Researcher: How can a nanobody cover exposed hydrophobic strands while also satisfying the charged residues around them? That is the problem posed by this site on a TonB C-terminal domain-containing protein from Stenotrophomonas.

The target sequence is: MIGETADVEPKPVEKLPHFPRSIWMRSGSSLTCVVVVLDETGRPQEAIVSYPSRMGLTEQEKQVILSVQWTPAQVGGQVRPSLVSMDFEVR

The starting nanobody is: QVQLVESGGGLVQSGDSLRLSCTASGRIGIILRDGWYRQAPGKRRELVADITRAGLTYYADSVKGRFTISRDNTKDTVYLQMNSLKPEDTAVYYCNALQLEGFTNYWGKGTQVTVSS

Computed backbone of the complex, before any changes:
Amino acid sequence: MIGETADVEPKPVEKLPHFPRSIWMRSGSSLTCVVVVLDETGRPQEAIVSYPSRMGLTEQEKQVILSVQWTPAQVGGQVRPSLVSMDFEVR
Amino acid sequence: QVQLVESGGGLVQSGDSLRLSCTASGRIGIILRDGWYRQAPGKRRELVADITRAGLTYYADSVKGRFTISRDNTKDTVYLQMNSLKPEDTAVYYCNALQLEGFTNYWGKGTQVTVSS
Repeated sequence: MIGETADVEPKPVEKLPHFPRSIWMRSGSSLTCVVVVLDETGRPQEAIVSYPSRMGLTEQEKQVILSVQWTPAQVGGQVRPSLVSMDFEVR
Repeated sequence: QVQLVESGGGLVQSGDSLRLSCTASGRIGIILRDGWYRQAPGKRRELVADITRAGLTYYADSVKGRFTISRDNTKDTVYLQMNSLKPEDTAVYYCNALQLEGFTNYWGKGTQVTVSS
């Protein structure tokens, strides 16, 4: 979870899907970081590349990222919207 | 450099309303989340409300139903409408913006809100 401290951090509900290989194949970088905006139920609302800067997602990449369901973040027993980072590193 | 400037604070009576504004000066990148925090003397800074770039809001239990956060993207301004103010709301209110690049947090210098009984 990016930013604030949460009592319960979001986690993927199930095993992650296969992502398009293009998400790892960014020009000039071995790392792609994607911020995902989650609603109070852990449902993804938006995905945006945070690194490398000024890079976009293809529609295919976006659809797969937005298909991941998360458990919601909680603060004081209250569910809340949150931000998570998905990092795609070439090894 | 981005600077956040709060306005709208002041001294009011219990039951009154105030509207805080927070405007960014300088070049602004993509903002992931804007927030309002408050700190009373001798207490830790606490989150009051925040809003994501998707428009999703969160409110602390102590302000739910009384406060409303909103954002005007055309003016790069975030508002906190504070209704039914109580003496317990007395604090310095700070705006915060979480920038996408580097996940950098920007903070305002704060605006005093004082609610007398």

Modeller: The structures and binding effects here are all computed, so treat them as plausible estimates rather than measurements. Numbering is sequential along each chain. Every step makes substitutions in the incumbent, the best binder so far.

Researcher: Take A54K/L100Y. In CDR2, A54 grazes target V37, Q45 and E46; in CDR3, L100 rests on target V35, I48 and S50.

Modeller: That is predicted to be very harmful, leaving no reliable pose. Either larger side chain might crowd the strands.

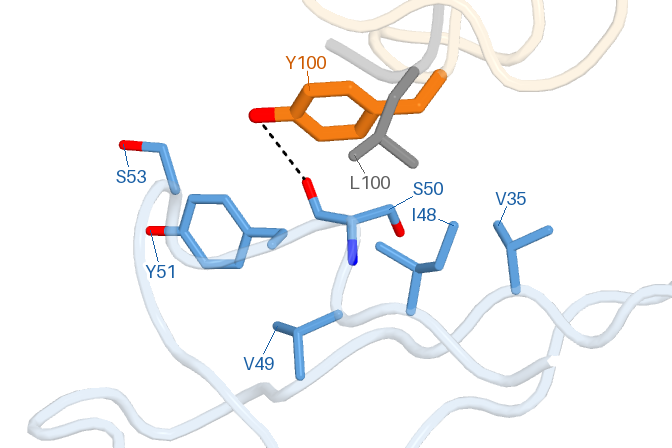
L100Y near target V35, I48 and S50, with the old side chain gray, the new orange and the target blue. In every panel, a dashed line is a polar contact in that particular model; only those that persist from model to model count as bonds in the text.

Researcher: And Y59M/L98Y/F103G? Y59 brushes target Q78, L98 skims target I2, G3 and L83, and F103 covers target I2, V35 and S50.

Modeller: The prediction is harmful. M59's backbone hydrogen-bonds to target Q78 and Y98 meets target I2 and L83, but G103 loses hold. Uncovering that largely hydrophobic patch probably outweighs the gains.

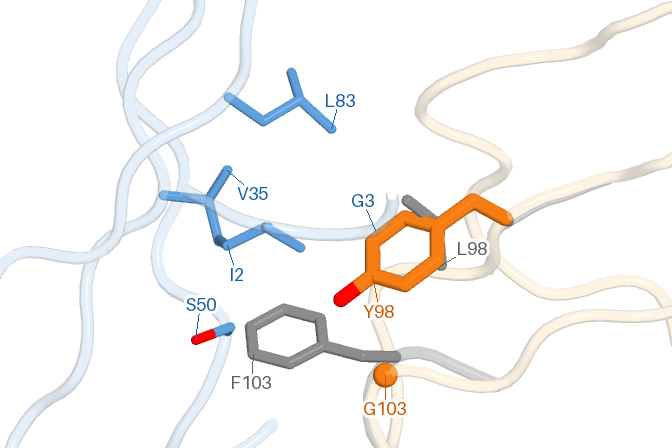
L98Y/F103G near target I2, V35, S50 and L83.

Researcher: What about R33K/T52N/L56F? R33, in CDR1, hydrogen-bonds to target I2's backbone and touches L83. In CDR2, T52 meets target V37, and L56 target D39, Q45 and P81.

Modeller: Together they are predicted to be very harmful. No dependable pose emerges to show which is responsible.

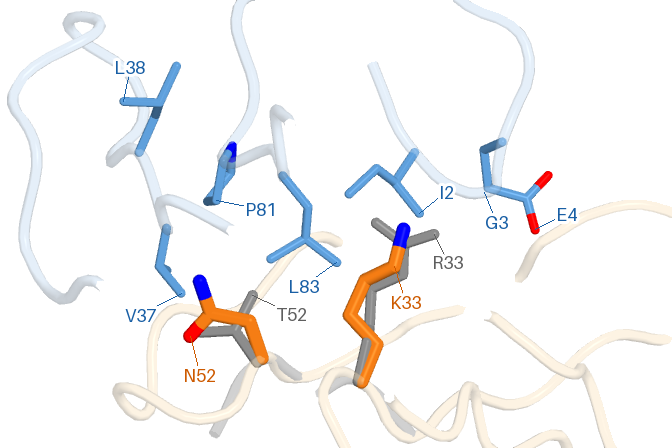
R33K/T52N overlaid on the incumbent's pose, near target I2, V37 and L83.

Researcher: In R27K/D50S/L100Y, R27 has no stable contact, D50 forms a salt bridge with target R80, and L100 lies against the strands.

Modeller: Severe harm is predicted, with placement uncertain. Serine would forfeit the charge pairing, and tyrosine again may not fit.

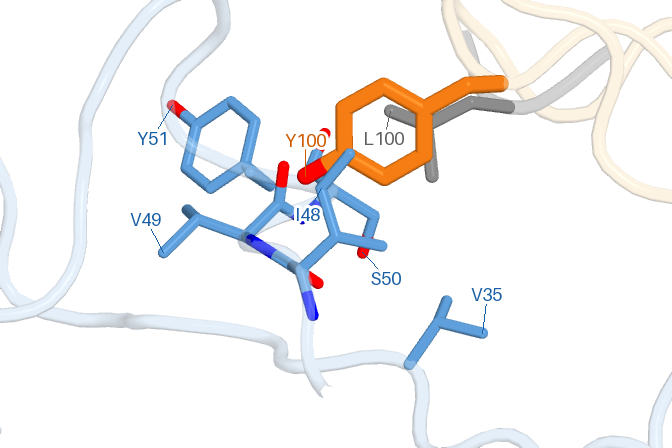
L100Y overlaid on the incumbent's pose, near target V35, I48 and S50.

Researcher: How does G29S/L56F/Q99V fare? Only L56 has steady partners, target D39, Q45 and P81.

Modeller: It is predicted to be very harmful, and the pose is unresolved. The recurring phenylalanine is a suspect, perhaps too bulky there.

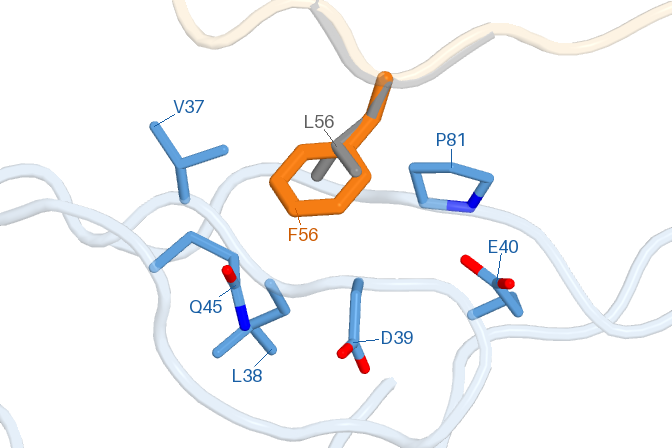
L56F overlaid on the incumbent's pose, near target D39, Q45 and P81.

Researcher: L56F/F103L changes that same leucine and the ring covering target I2, V35 and S50.

Modeller: This pair is also predicted to be very harmful. Without a trustworthy pose, contacts cannot explain it, though L56F recurs.

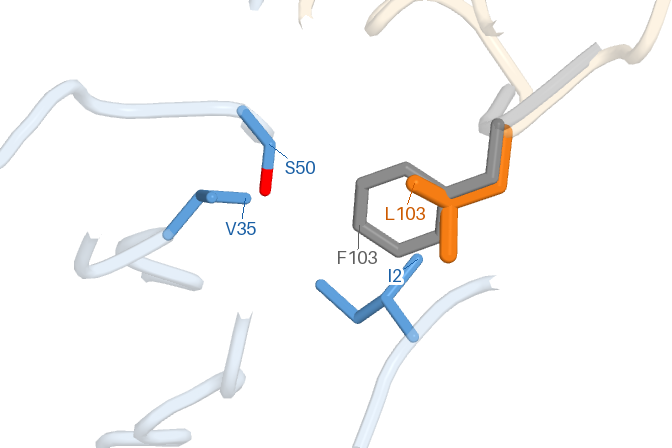
F103L overlaid on the incumbent's pose, near target I2, V35 and S50.

Researcher: R33A/L56I replaces the arginine bonded to target I2 and reshapes the leucine beside target P81.

Modeller: Expect it to be very harmful, with no settled pose. Alanine cannot make that side-chain hydrogen bond, and isoleucine's branching near the backbone may fit poorly.

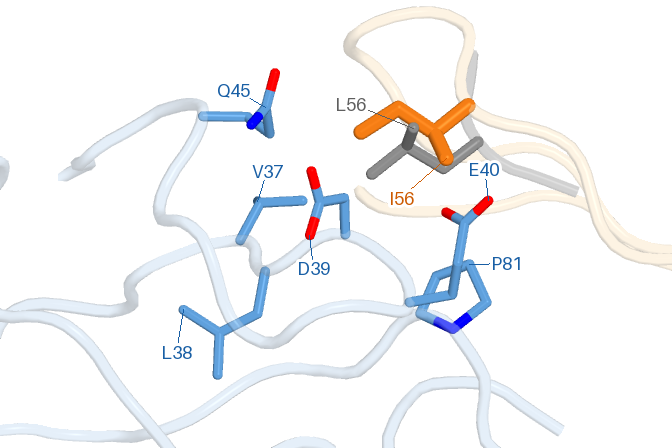
L56I near target D39, Q45 and P81.

Researcher: What of E101P/T104S, where neither CDR3 residue steadily touches the target?

Modeller: It is predicted to be helpful and becomes the incumbent. P101 grazes target S53, S104 stays free, and binder L32 and L100 leave target V35. Contacts hardly explain the gain; proline may stiffen the loop, but its effect is not isolated.

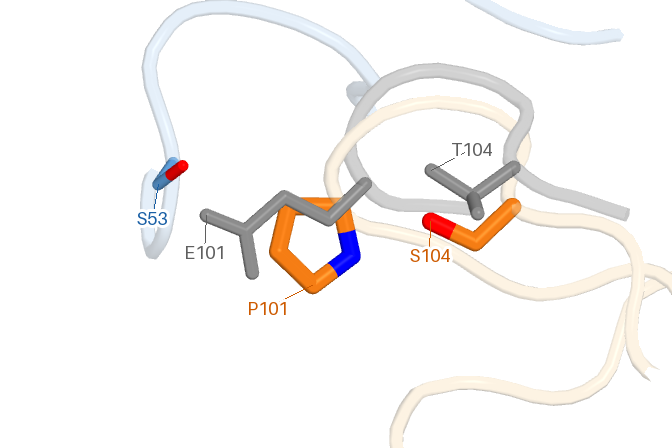
E101P/T104S near target S53.

Researcher: Consider D50W/L56M/Y58R. D50 and Y58 both engage target R80, while L56 touches target D39 and P81.

Modeller: The predicted effect is very harmful, and no convincing pose remains. Removing an acid and adding a positive charge beside target R80 plausibly turns attraction into repulsion.

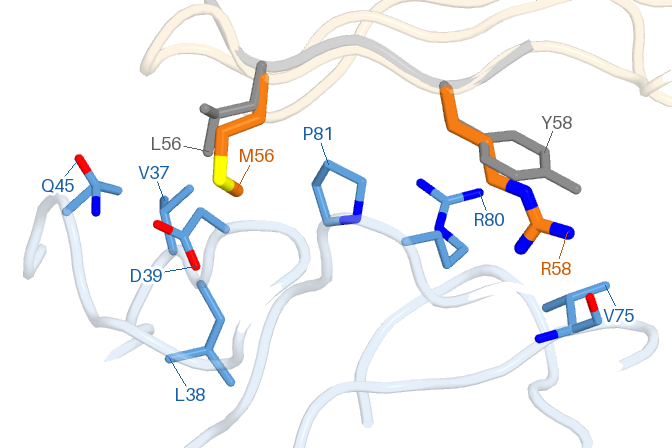
L56M/Y58R overlaid on the incumbent's pose, near target D39, R80 and P81.

Researcher: And D34E/L56F? D34, in CDR1, lacks a steady partner; L56 sits against target D39 and P81.

Modeller: Very harmful, by prediction. The pose is unreliable, as with every variant carrying L56F, which strengthens suspicion of that ring.

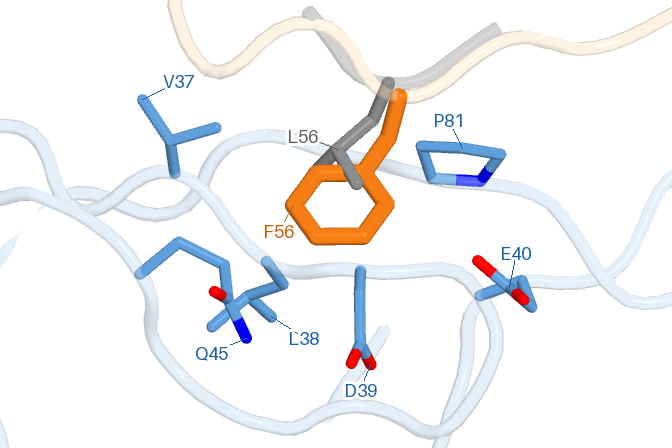
L56F near target D39, Q45 and P81.

Researcher: L56I/F103N alters that leucine and the phenylalanine over target I2, V35 and S50.

Modeller: This is predicted to be very harmful, with no clear placement. Polar asparagine probably covers hydrophobic residues poorly, and isoleucine remains suspect.

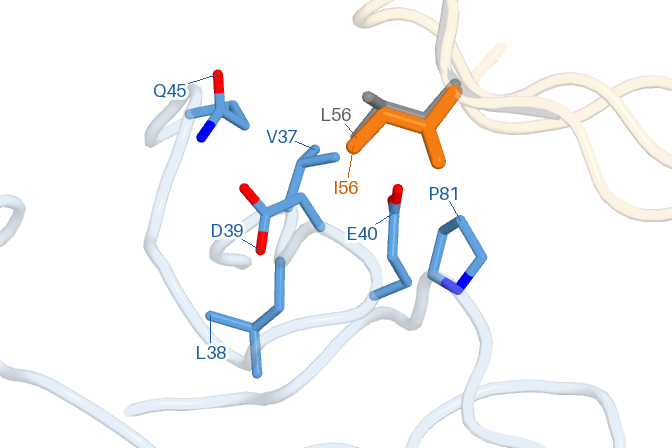
L56I overlaid on the incumbent's pose, near target D39 and P81.

Researcher: What about L56W/L98V/L100F? L56 meets target D39 and P81, L98 skims target I2, G3 and L83, and L100 touches target S50.

Modeller: The combination is predicted to be very harmful. No pose is dependable; the rings may overfill spaces that suit leucine.

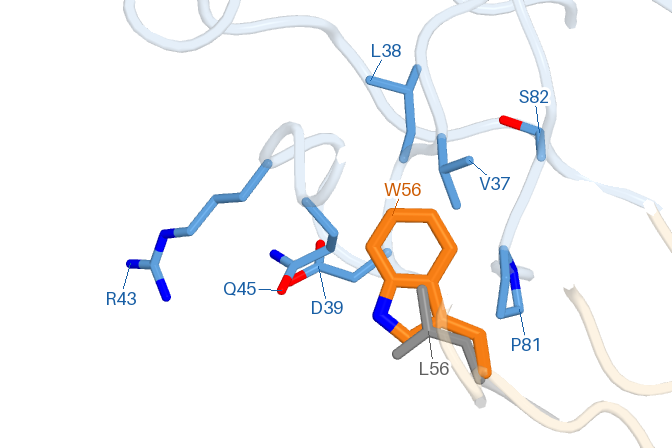
L56W overlaid on the incumbent's pose, near target D39, Q45 and P81.

Researcher: In I30V/F103V, I30 currently has no stable contact, while F103 covers target I2, V35 and S50.

Modeller: Again severe harm is predicted, and placement is doubtful. Valine at 103 may be too short to reach target I2.

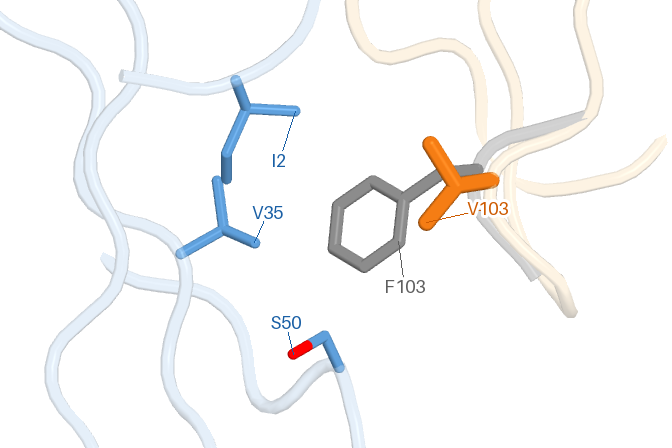
F103V overlaid on the incumbent's pose, near target I2, V35 and S50.

Researcher: D34E/G55L/Q99I changes one residue in each CDR, none with a lasting target contact.

Modeller: This step is predicted to be helpful and is carried forward. The new residues have no steady partners either, but binder I30 gains target I48 and binder T52 gains target L83, while framework Y37 loses its hydrogen bond to target E4. The loops may settle differently.

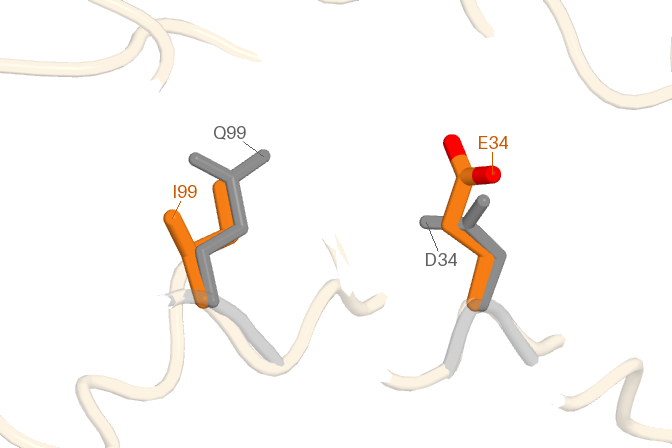
D34E/Q99I, with no target residue close enough to draw.

Researcher: And R33Q/N105S? R33 now touches target L83, close to the likewise positive target R80; N105 holds nothing.

Modeller: It is predicted to be harmless but no improvement, so the incumbent stays. Q33 just brushes target R80, and S105 remains free. Reduced repulsion may offset lost packing.

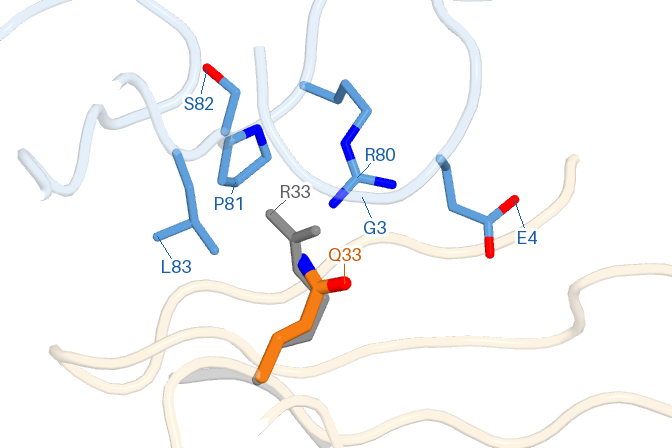
R33Q near target E4, R80 and L83.

Researcher: R33I/E34D/P101E replaces that arginine and reverts both the contact-free E34 and P101, which grazes target S53.

Modeller: The prediction is very harmful. I33 meets target I2 and L83, and binder L100 regains target V35, but binder T52 loses target L83 and binder F103 loses target I2 and S50. Isoleucine may displace its neighbors, or the reversions may unsettle the loops.

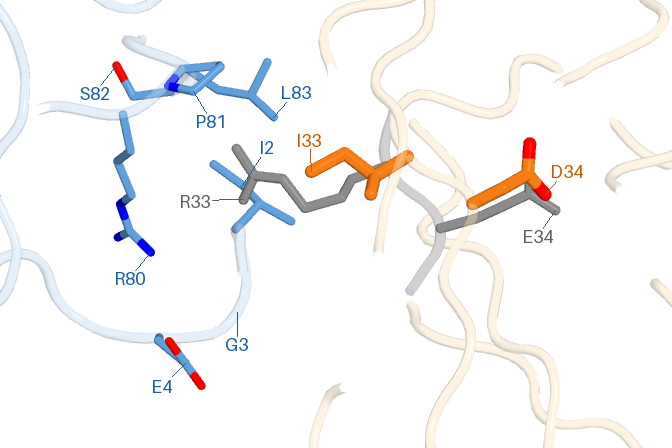
R33I/E34D near target I2, R80 and L83.

Researcher: How about T52I/F103L? T52 touches target L83, and F103 target I2, V35 and S50.

Modeller: This pair is predicted to be helpful, giving a new incumbent. I52 nestles against target V37, P81, S82 and L83, while L103 keeps only target I2. Framework Y37 and L47 engage target E4, though binder L32 and R53 lose packing against target L83 and E46, respectively. Replacing threonine's hydroxyl with hydrocarbon probably suits this hydrophobic surface, but neither substitution is tested alone.

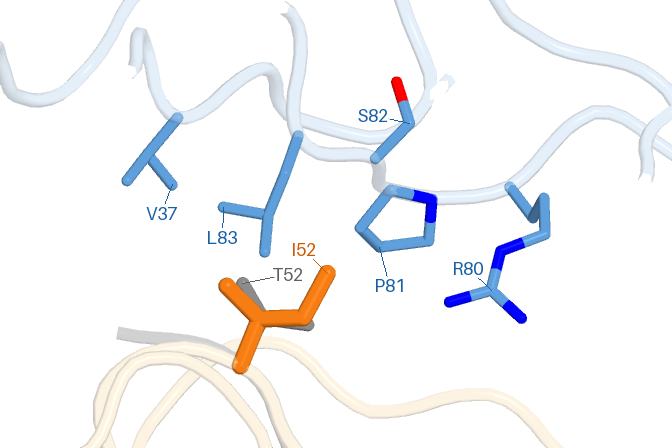
T52I near target V37, P81, S82 and L83.

Researcher: What of L100T/L103F, where L100 touches target S50 and L103 target I2?

Modeller: That is predicted to be harmful. T100 keeps target S50 and F103 recovers target V35 and S50. However, binder R33 trades a salt bridge with target E4 for a hydrogen bond to target I2's backbone, and binder Y37 loses packing against E4. Those losses may outweigh the restored coverage.

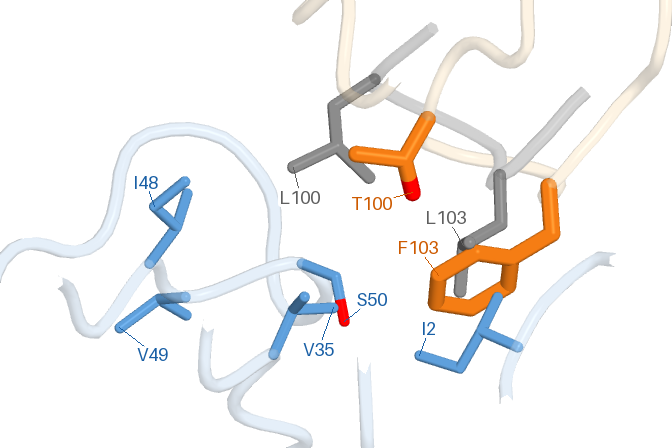
L100T/L103F near target I2, V35 and S50.

Researcher: And L56R/Y58V/L103Y? L56 meets target D39 and P81, Y58 target R80, and L103 target I2.

Modeller: It is predicted to be very harmful, without a credible pose. Arginine may fit badly despite target D39's negative charge, and valine would cover less of target R80.

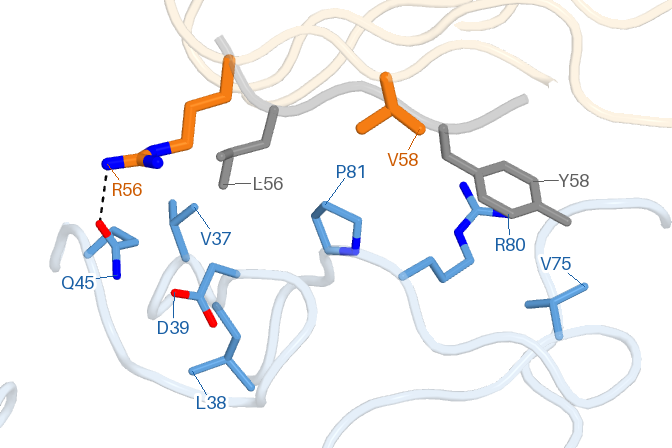
L56R/Y58V overlaid on the incumbent's pose, near target D39, R80 and P81.

Researcher: Which design comes out best?

Modeller: The one carrying D34E/T52I/G55L/Q99I/E101P/F103L/T104S, predicted to be far better than the start, with a confidently modelled interface.

Its sequence is: QVQLVESGGGLVQSGDSLRLSCTASGRIGIILREGWYRQAPGKRRELVADIIRALLTYYADSVKGRFTISRDNTKDTVYLQMNSLKPEDTAVYYCNALILPGLSNYWGKGTQVTVSS

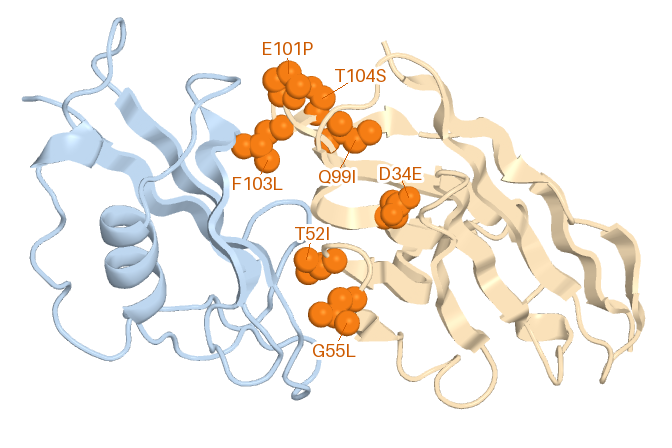
The final complex, target pale blue and binder pale orange, with side chains changed from the start as orange spheres.

Researcher: So what does this target want from a binder?

Modeller: The predictions favor aliphatic side chains across the hydrophobic surface: I52 against target V37 and L83, I30 on target I48, L32 on target V35, L56 beside target P81 and L100 by target S50. At binder position 103, leucine or phenylalanine reaches target I2.

Around that center they favor matched charges, pairing binder D50 with target R80, binder R53 with target E46 and binder R33 with target E4, although glutamine at 33 appears tolerated in an earlier incumbent. Binder Y58 and Y37 support target R80 and E4, respectively. Loop positions with little direct contact also seem to matter.

They disfavor replacing L56, putting aromatic rings at 100, using small or polar residues at 103, and removing D50 or Y58. Each of those cautions is an inference from combined substitutions.